Side-chain swaps in a minibinder against the UPF0102 protein F3N42_14335

The target was the UPF0102 protein F3N42_14335 from Gammaproteobacteria, possibly a single domain of it.

Target sequence: MKPHPRGAEWEQRAEQYLRDRGLQTLERNFHCRLGELDLVMRDGEATVFVEVRYRHGDGHGGGLGSVTRAKRLKIVRAAGIFLSRRPRLATGPCRFDVVAITGEPRAPRFDWVRAAFDAY

Its site comprised a helical stretch from Val76 to Ala90, the strand residues Cys94 and Phe96, and loops bearing Arg33, Leu34, Thr91 to Pro93, and Asp118 to Tyr120. A 70-residue minibinder faced it with its second and third helices.

Starting binder: MKLEELKAIIRSILNDKSKKNIDNYIYFYFALKKALNNGEIKDEELKKEAEKAIKKGFKIIDEMVEKEEQ

Predicted starting complex, target first:
């Protein structure tokens, strides 16, 4: 029995959603002392850092695609550390996306916000 | 980004004499990465310097993270 099955399950569903749309997984659940990354994906030449958000219910996802300034800072820090350890990715393009998931667990809706925020 | 600001960022990283703030290096890294990938750097020598600064910035970031973990 997993202690937080909804979080891990929604990340897995977001991952599959993106894979179905041509992205490739590079890493799941990257952790460092300065922050965390839910998913790191490859989209062509771009490295894509994906934040997964879920809200139960029907149509109040309007703010779900936005990320607070404090959360952006933690994601950017983790992304910088991730890239510093992977020189092959370092000079290529990257972006920060959000996958917002709403609705019932059996019939979720996915809203993929490409380039949801900038690092700088 | 203005050309002079870009040059200043590159020189700051390459000459790393004083900065102790990891957020500055991460910010500079992402700024340089965007400039390179958007074609904002036309001069080939400046482009090479920017790429060198990115690689040095990695080393600085890694060292700062390792130091904090000790």
């Amino acid at each position: 029995m997993k202690p937080h099955p909804r979080g891990a399950e929604w990340e897995q569903r977001a991952e599959q959603y993106l894979r179905d749309r041509g992205l490739q997984t590079l890493e799941r659940n990257f952790h460092c002392r300065l922050g965390e990354l839910d998913l790191v994906m490859r989209d062509g030449e771009a490295t894509v850092f994906v934040e997964v958000r879920y809200r139960h219910g029907d149509g109040h996802g309007g703010g779900l695609g936005s990320v607070t300034r404090a959360k952006r800072l933690k994601i950017v820090r983790a992304a910088g550390i991730f890239l510093s350890r992977r020189p092959r990715l370092a000079t290529g393009p990257c972006r920060f996306d959000v996958v917002a998931i709403t609705g019932e667990p059996r019939a979720p809706r996915f809203d993929w916000v490409r380039a949801a925020f900038d690092a700088y | 980004m203005k050309l002079e600001e870009l040059k200043a960022i590159i020189r700051s990283i390459l000459n790393d004499k004083s900065k102790k703030n990891i957020d500055n290096y991460i910010y500079f890294y992402f700024a340089l990465k965007k400039a390179l990938n958007n074609g904002e750097i036309k001069d080939e020598e400046l482009k090479k310097e920017a790429e060198k600064a990115i690689k040095k910035g990695f080393k600085i970031i890694d060292e700062m993270v390792e130091k904090e973990e000790q």

All structures and binding outcomes here came from computation, with nothing measured. Each mutant was compared with the parent sequence, the best design up to that point.

The first mutant combined binder Asn24 to Glu with Phe58 to Tyr, and predicted affinity rose. Position 24 had no steady target contact either way. On the third helix, Tyr58 kept the old ring's packing against the target's Leu83, Ser84 and Ala90, while binder Ile54 gained contact with Ala90 and Thr91. Neither swap could be credited alone, and both entered the parent sequence.

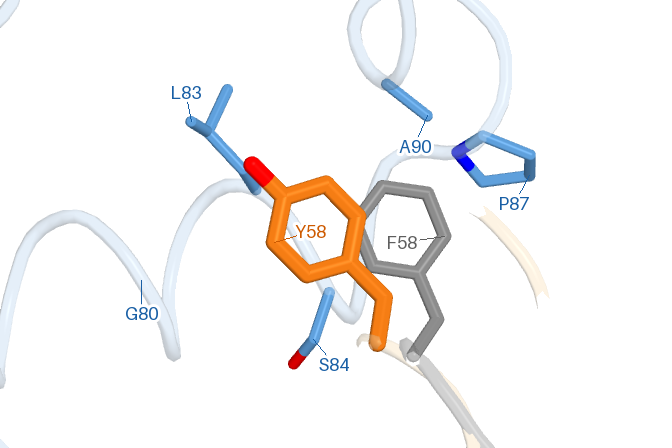
Binder Phe58 to Tyr near target Leu83, Ser84, Pro87 and Ala90, with the old side chain gray, the new one orange and target residues blue. Only one of the repeated predictions is pictured each time, with dashes for its possible hydrogen bonds; the text goes by what most predictions agree on, which may be fewer bonds.

Swapping Phe30 to Tyr on the binder's second helix was computed to be unfavorable. Phenylalanine had nestled among the target's Val76, Ala79, Gly80, Leu83, Cys94, Phe96 and Ala119. Tyrosine hydrogen-bonded to the backbone of Val76 and Gly80 but lost Ala79 and Leu83, suggesting that a hydroxyl fitted poorly in this nonpolar pocket.

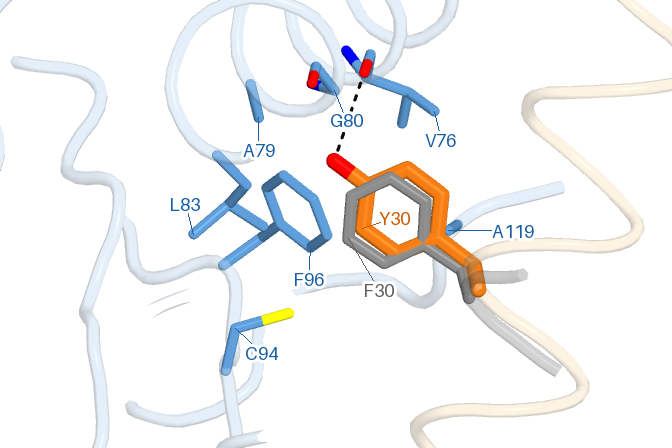
Binder Phe30 to Tyr among target Val76, Gly80, Leu83 and Phe96.

With binder Ala8 to Lys, predicted affinity held about level. Neither side chain at this first-helix position made lasting contact with the target, and alanine stayed.

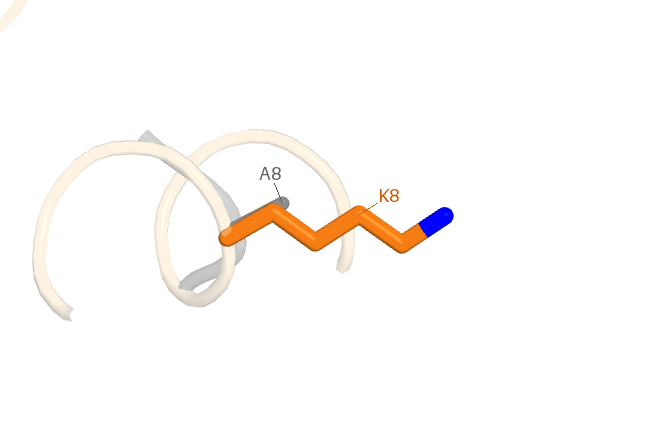
Binder Ala8 to Lys, with no target residue close enough to draw.

A mutant pairing Asp23 to Gln with Tyr27 to Phe, both on the binder's second helix, came out behind in the prediction. Neutral glutamine traded a salt bridge to target Arg77 for packing against Leu73 and Arg77. Phenylalanine kept target Tyr120 but lost Ala119, and binder Tyr58 left Leu83. The missing charge pair was a plausible cause, though it was not tested alone.

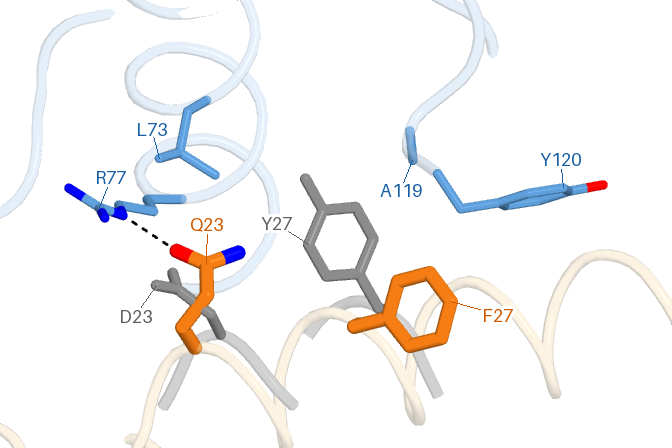
Binder Asp23 to Gln and Tyr27 to Phe beside target Leu73, Arg77, Ala119 and Tyr120.

The modelled interface deteriorated with binder Phe30 to Met. The flexible chain reached only Ala79, Leu83 and Ala119 in the target's pocket. Binder Asp62 gained a hydrogen bond to Ser84, but Ile54 and Tyr58 lost touch with target Ala90 and Leu83, respectively. In this parent sequence, methionine apparently replaced the ring incompletely.

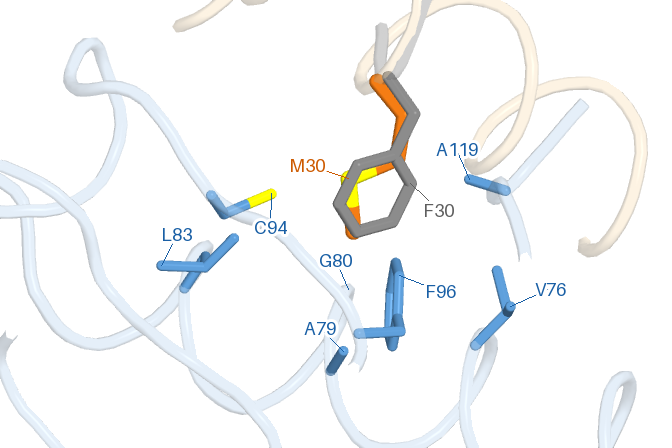
Binder Phe30 to Met among target Ala79, Leu83, Phe96 and Ala119.

Binder Val65 to Met, late in the third helix, made little difference to the prediction. The longer side chain kept target Ile81 and also reached Leu34, but the extra contact brought no computed benefit and was not adopted.

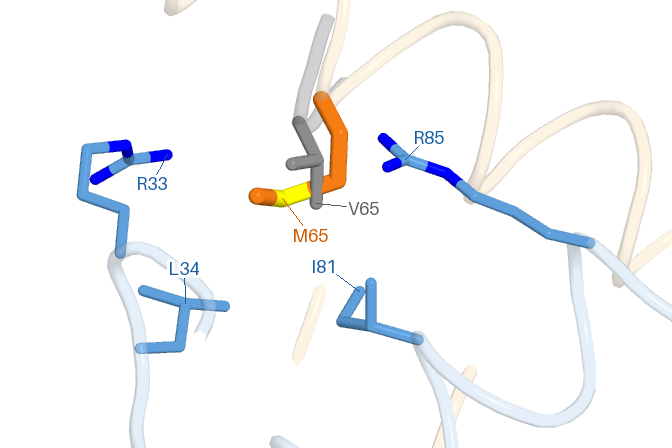
Binder Val65 to Met near target Leu34 and Ile81.

Combining binder Phe30 to Leu with Ile54 to Glu gave what was expected to be a far weaker binder. It could not be placed on the target with confidence, so its contacts were unknown. The pair removed the pocket's aromatic ring and put a charge where isoleucine had lain against target Ala90 and Thr91; either could have mattered.

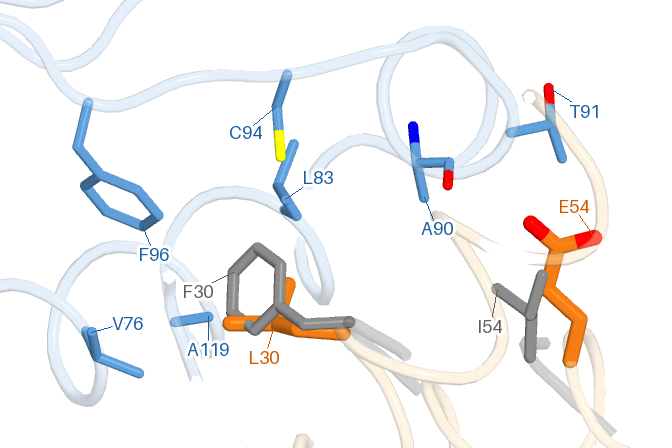
Binder Phe30 to Leu and Ile54 to Glu, with target Leu83, Ala90, Thr91 and Phe96.

Predicted affinity fell with Ile22 to Ala on the binder's second helix. Isoleucine had rested against the target's Leu34, a hydrophobic contact that alanine was probably too short to keep. Elsewhere, binder Met1 picked up target Tyr120 and binder Ile54 lost Ala90.

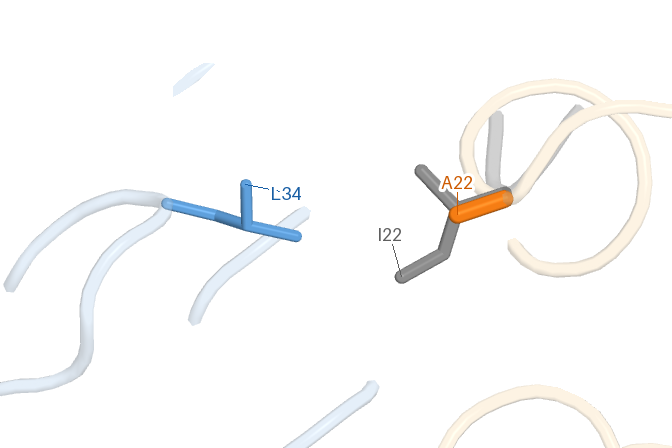
Binder Ile22 to Ala beside target Leu34.

The binder swaps Lys33 to Phe and Asp62 to Tyr were together computed to be unfavorable. Lysine, on the second helix, had hydrogen-bonded to the target backbone at Leu89, Ala90 and Gly92. Phenylalanine could only pack along Thr91 to Cys94, and binder Asn37 lost its own backbone bonds. On the third helix, tyrosine exchanged a salt bridge with target Arg85 for packing on Ser84 and Arg85. The lost hydrogen bonds were a likely, but unisolated, cause.

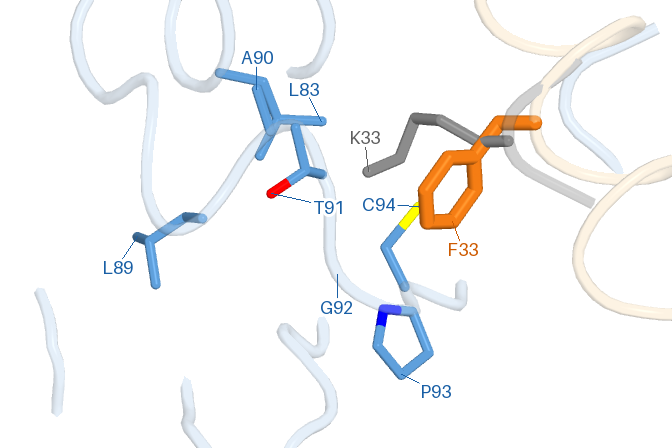
Binder Lys33 to Phe beside target Leu89 through Cys94.

Leu36 to Ser, on the binder's second helix, came out ahead in the prediction and joined the parent sequence. Leucine had touched target Thr91, whereas serine had no steady partner, and binder Lys55 now met Thr91. Binder Lys33, Ile54 and Tyr58 lost contacts with target Leu89, Ala90 and Leu83, respectively. These shifts did not readily explain the gain.

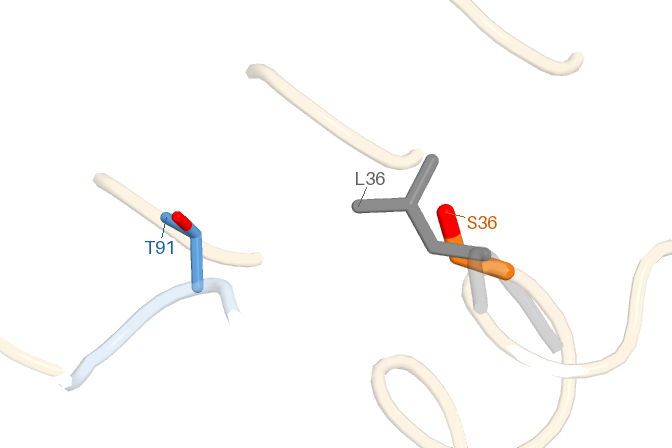
Binder Leu36 to Ser near target Thr91.

When binder Ile22 was swapped to Val, predicted affinity fell sharply. Valine only grazed target Leu34, and binder Ile54 and Lys55 both came away from Thr91. Reach again seemed important, but size alone could not explain a steeper drop than alanine had caused in an earlier parent sequence.

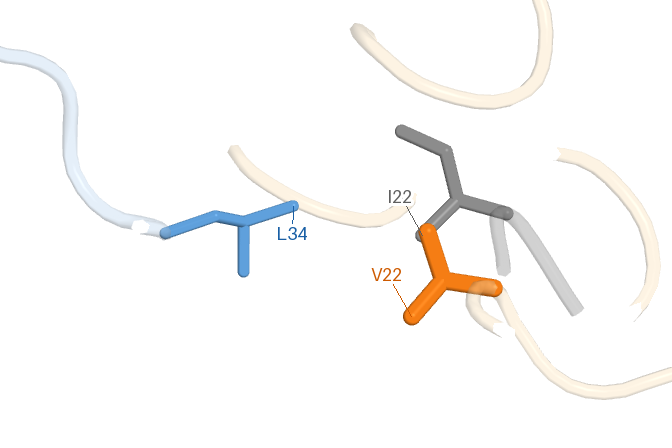
Binder Ile22 to Val beside target Leu34.

The mutant carrying Tyr29 to Met on the second helix was expected to be a weaker binder. Tyrosine had both packed against target Leu83 and hydrogen-bonded to the Ala90 backbone, and methionine did neither. Other contacts came and went, apparently without replacing the combination of ring and hydroxyl.

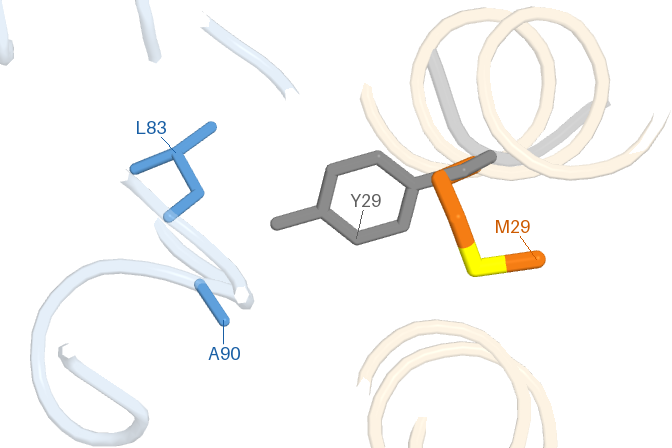
Binder Tyr29 to Met near target Leu83 and Ala90.

Binder Ile22 to Val together with Lys33 to Ile came out far behind in the prediction, with no reliable bound arrangement. An isoleucine side chain could not supply lysine's hydrogen bonds to target Ala90 and Gly92. However, the valine swap had caused a large drop by itself, so the cost at position 33 remained unclear.

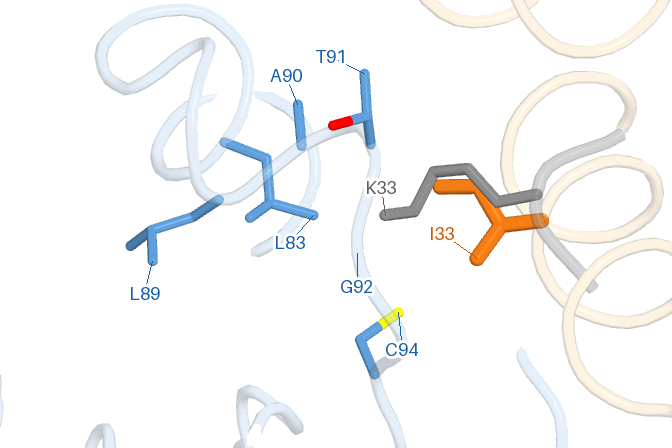
Binder Lys33 to Ile near target Ala90, Thr91 and Gly92.

The modelled interface improved with Asn37 to His on the binder's second helix, and the swap was kept. Histidine retained the hydrogen bond to the target's Thr91 backbone and the packing on Gly92 and Pro93, while giving up the bond to Gly92. Its flat, polar ring may have fitted the loop better, though no new contact confirmed this.

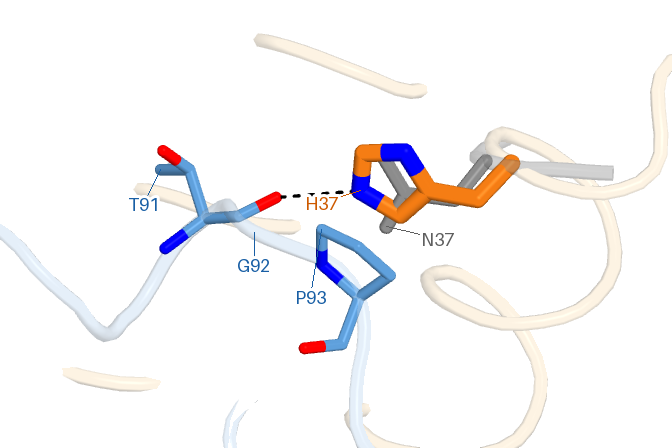
Binder Asn37 to His against target Thr91, Gly92 and Pro93.

Binder Asp62 to Phe raised predicted affinity and was also carried forward. By this stage aspartate made only glancing contact with target Ser84 and Arg85, so there was no steady salt bridge to lose. Phenylalanine packed against both, plausibly covering the arginine's long side chain. Tyrosine had made similar contacts, which hinted that the earlier double mutant's setback came from replacing binder Lys33.

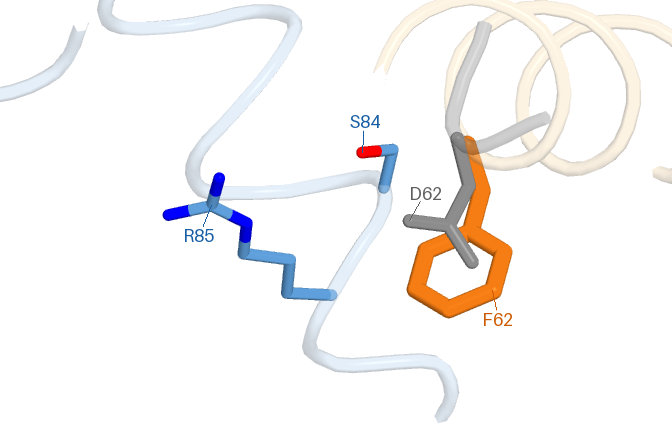
Binder Asp62 to Phe against target Ser84 and Arg85.

Glu51 to Lys, on the binder's third helix, left the prediction essentially unchanged. The charge was reversed at a position with no stable target contact before or after, and glutamate was retained.

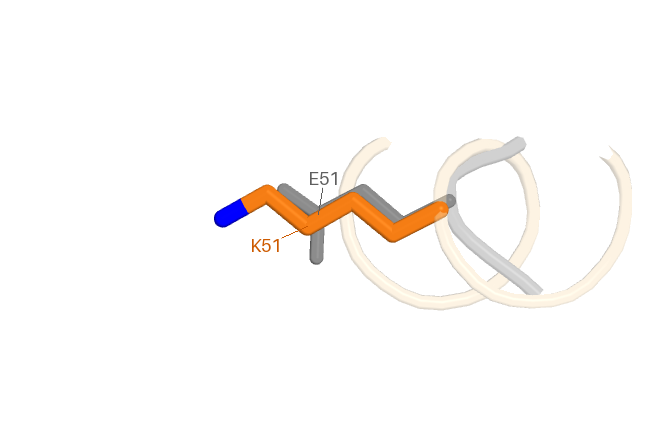
Binder Glu51 to Lys, with no target residue within drawing range.

Binder Phe30 to Met, repeated in the updated parent sequence, was computed to be about neutral. Methionine again touched less of the pocket, this time target Ala79, Cys94 and Ala119. Binder Ile26, Tyr29 and Lys33 gained contacts with target Gly80, Ala90 and Thr91, respectively, perhaps compensating. The swap's cost thus appeared to depend on the surrounding sequence, and phenylalanine stayed.

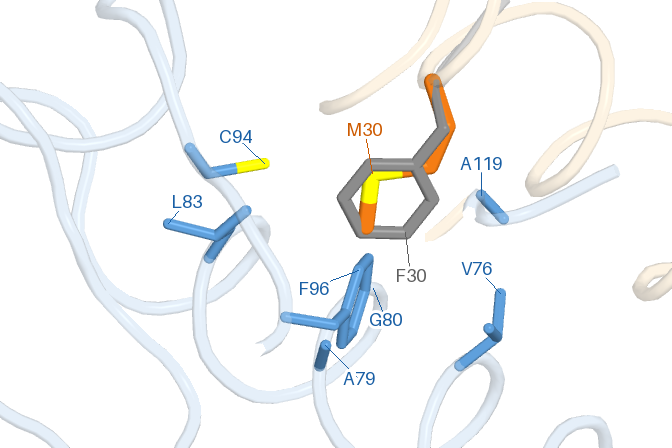
Binder Phe30 to Met among target Ala79, Cys94, Phe96 and Ala119.

Predicted affinity hardly moved with Lys55 to Leu on the binder's third helix. Both side chains lay against target Thr91, suggesting that this contact needed no charge. Binder Glu66 gained a salt bridge to target Arg85 without evident benefit, and the swap was not kept.

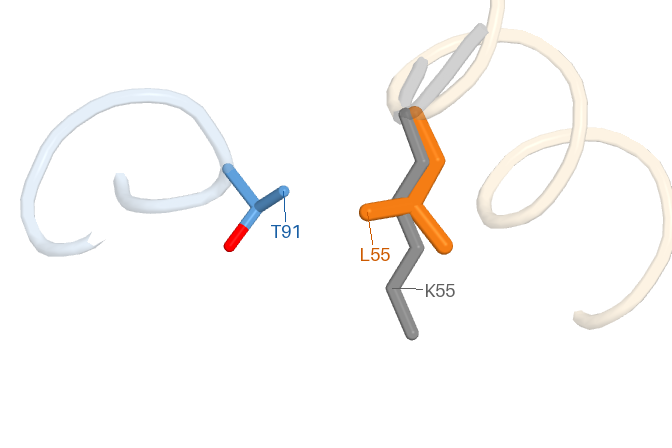
Binder Lys55 to Leu beside target Thr91.

With binder Lys34 to Val and His37 to Ile, the modelled interface deteriorated. Valine, on the second helix, still touched target Tyr120 but lost the packing and salt bridge with Asp118. Isoleucine kept only Pro93, dropping Gly92 and the Thr91 backbone bond, and binder Tyr58 also lost Thr91. Each swap removed a polar interaction, so both may have contributed.

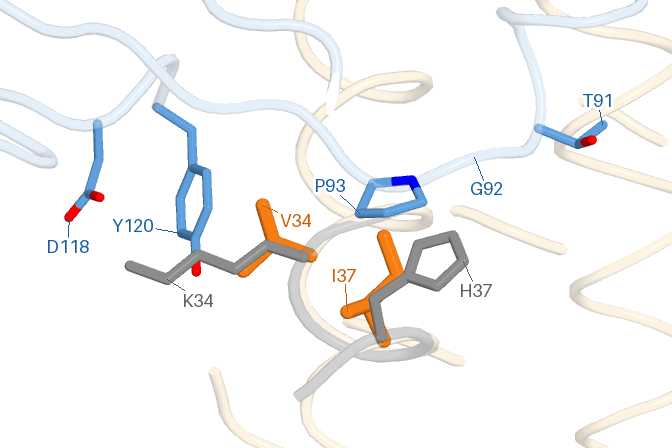
Binder Lys34 to Val and His37 to Ile near target Thr91, Pro93, Asp118 and Tyr120.

The best design overall carried Asn24 to Glu, Leu36 to Ser, Asn37 to His, Phe58 to Tyr and Asp62 to Phe. It was expected to be a far stronger binder than the starting design, and its interface was modelled with confidence.

Final binder: MKLEELKAIIRSILNDKSKKNIDEYIYFYFALKKASHNGEIKDEELKKEAEKAIKKGYKIIFEMVEKEEQ

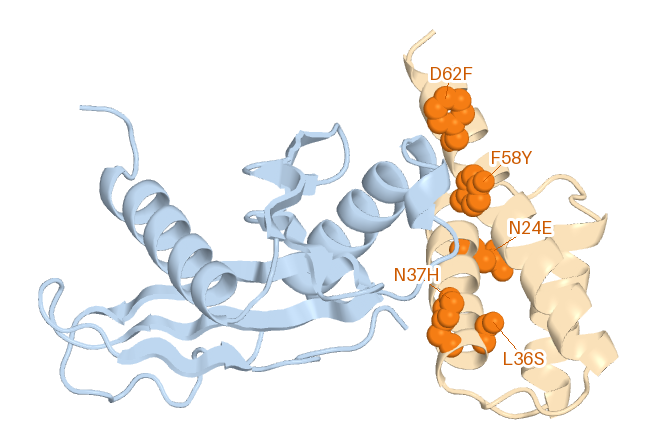
The final complex, with the target pale blue, the binder pale orange and side chains that differ from the start as orange spheres.

On the binder's second helix, the predictions favored Phe30 in the target's nonpolar pocket, full-length Ile22 against target Leu34, and Tyr29 bridging Leu83 and the Ala90 backbone. Along the target's Ala90 to Pro93 stretch they favored hydrogen-bond donors, binder Lys33 and His37, with a small serine at binder position 36. Binder Asp23 and Lys34 supplied opposite charges for target Arg77 and Asp118, although they and Lys33 were only replaced in double mutants.

On the third helix, the predictions favored aromatic rings: Phe62 over target Ser84 and Arg85, and Tyr58, adopted alongside Glu24, against Ser84, Pro87, Ala90 and Thr91. Binder positions 8, 51, 55 and 65 tolerated the swaps tried. The computed results argued against shortening binder Ile22, adding a hydroxyl to Phe30, or trading the polar contacts with the target's loops for purely hydrophobic ones.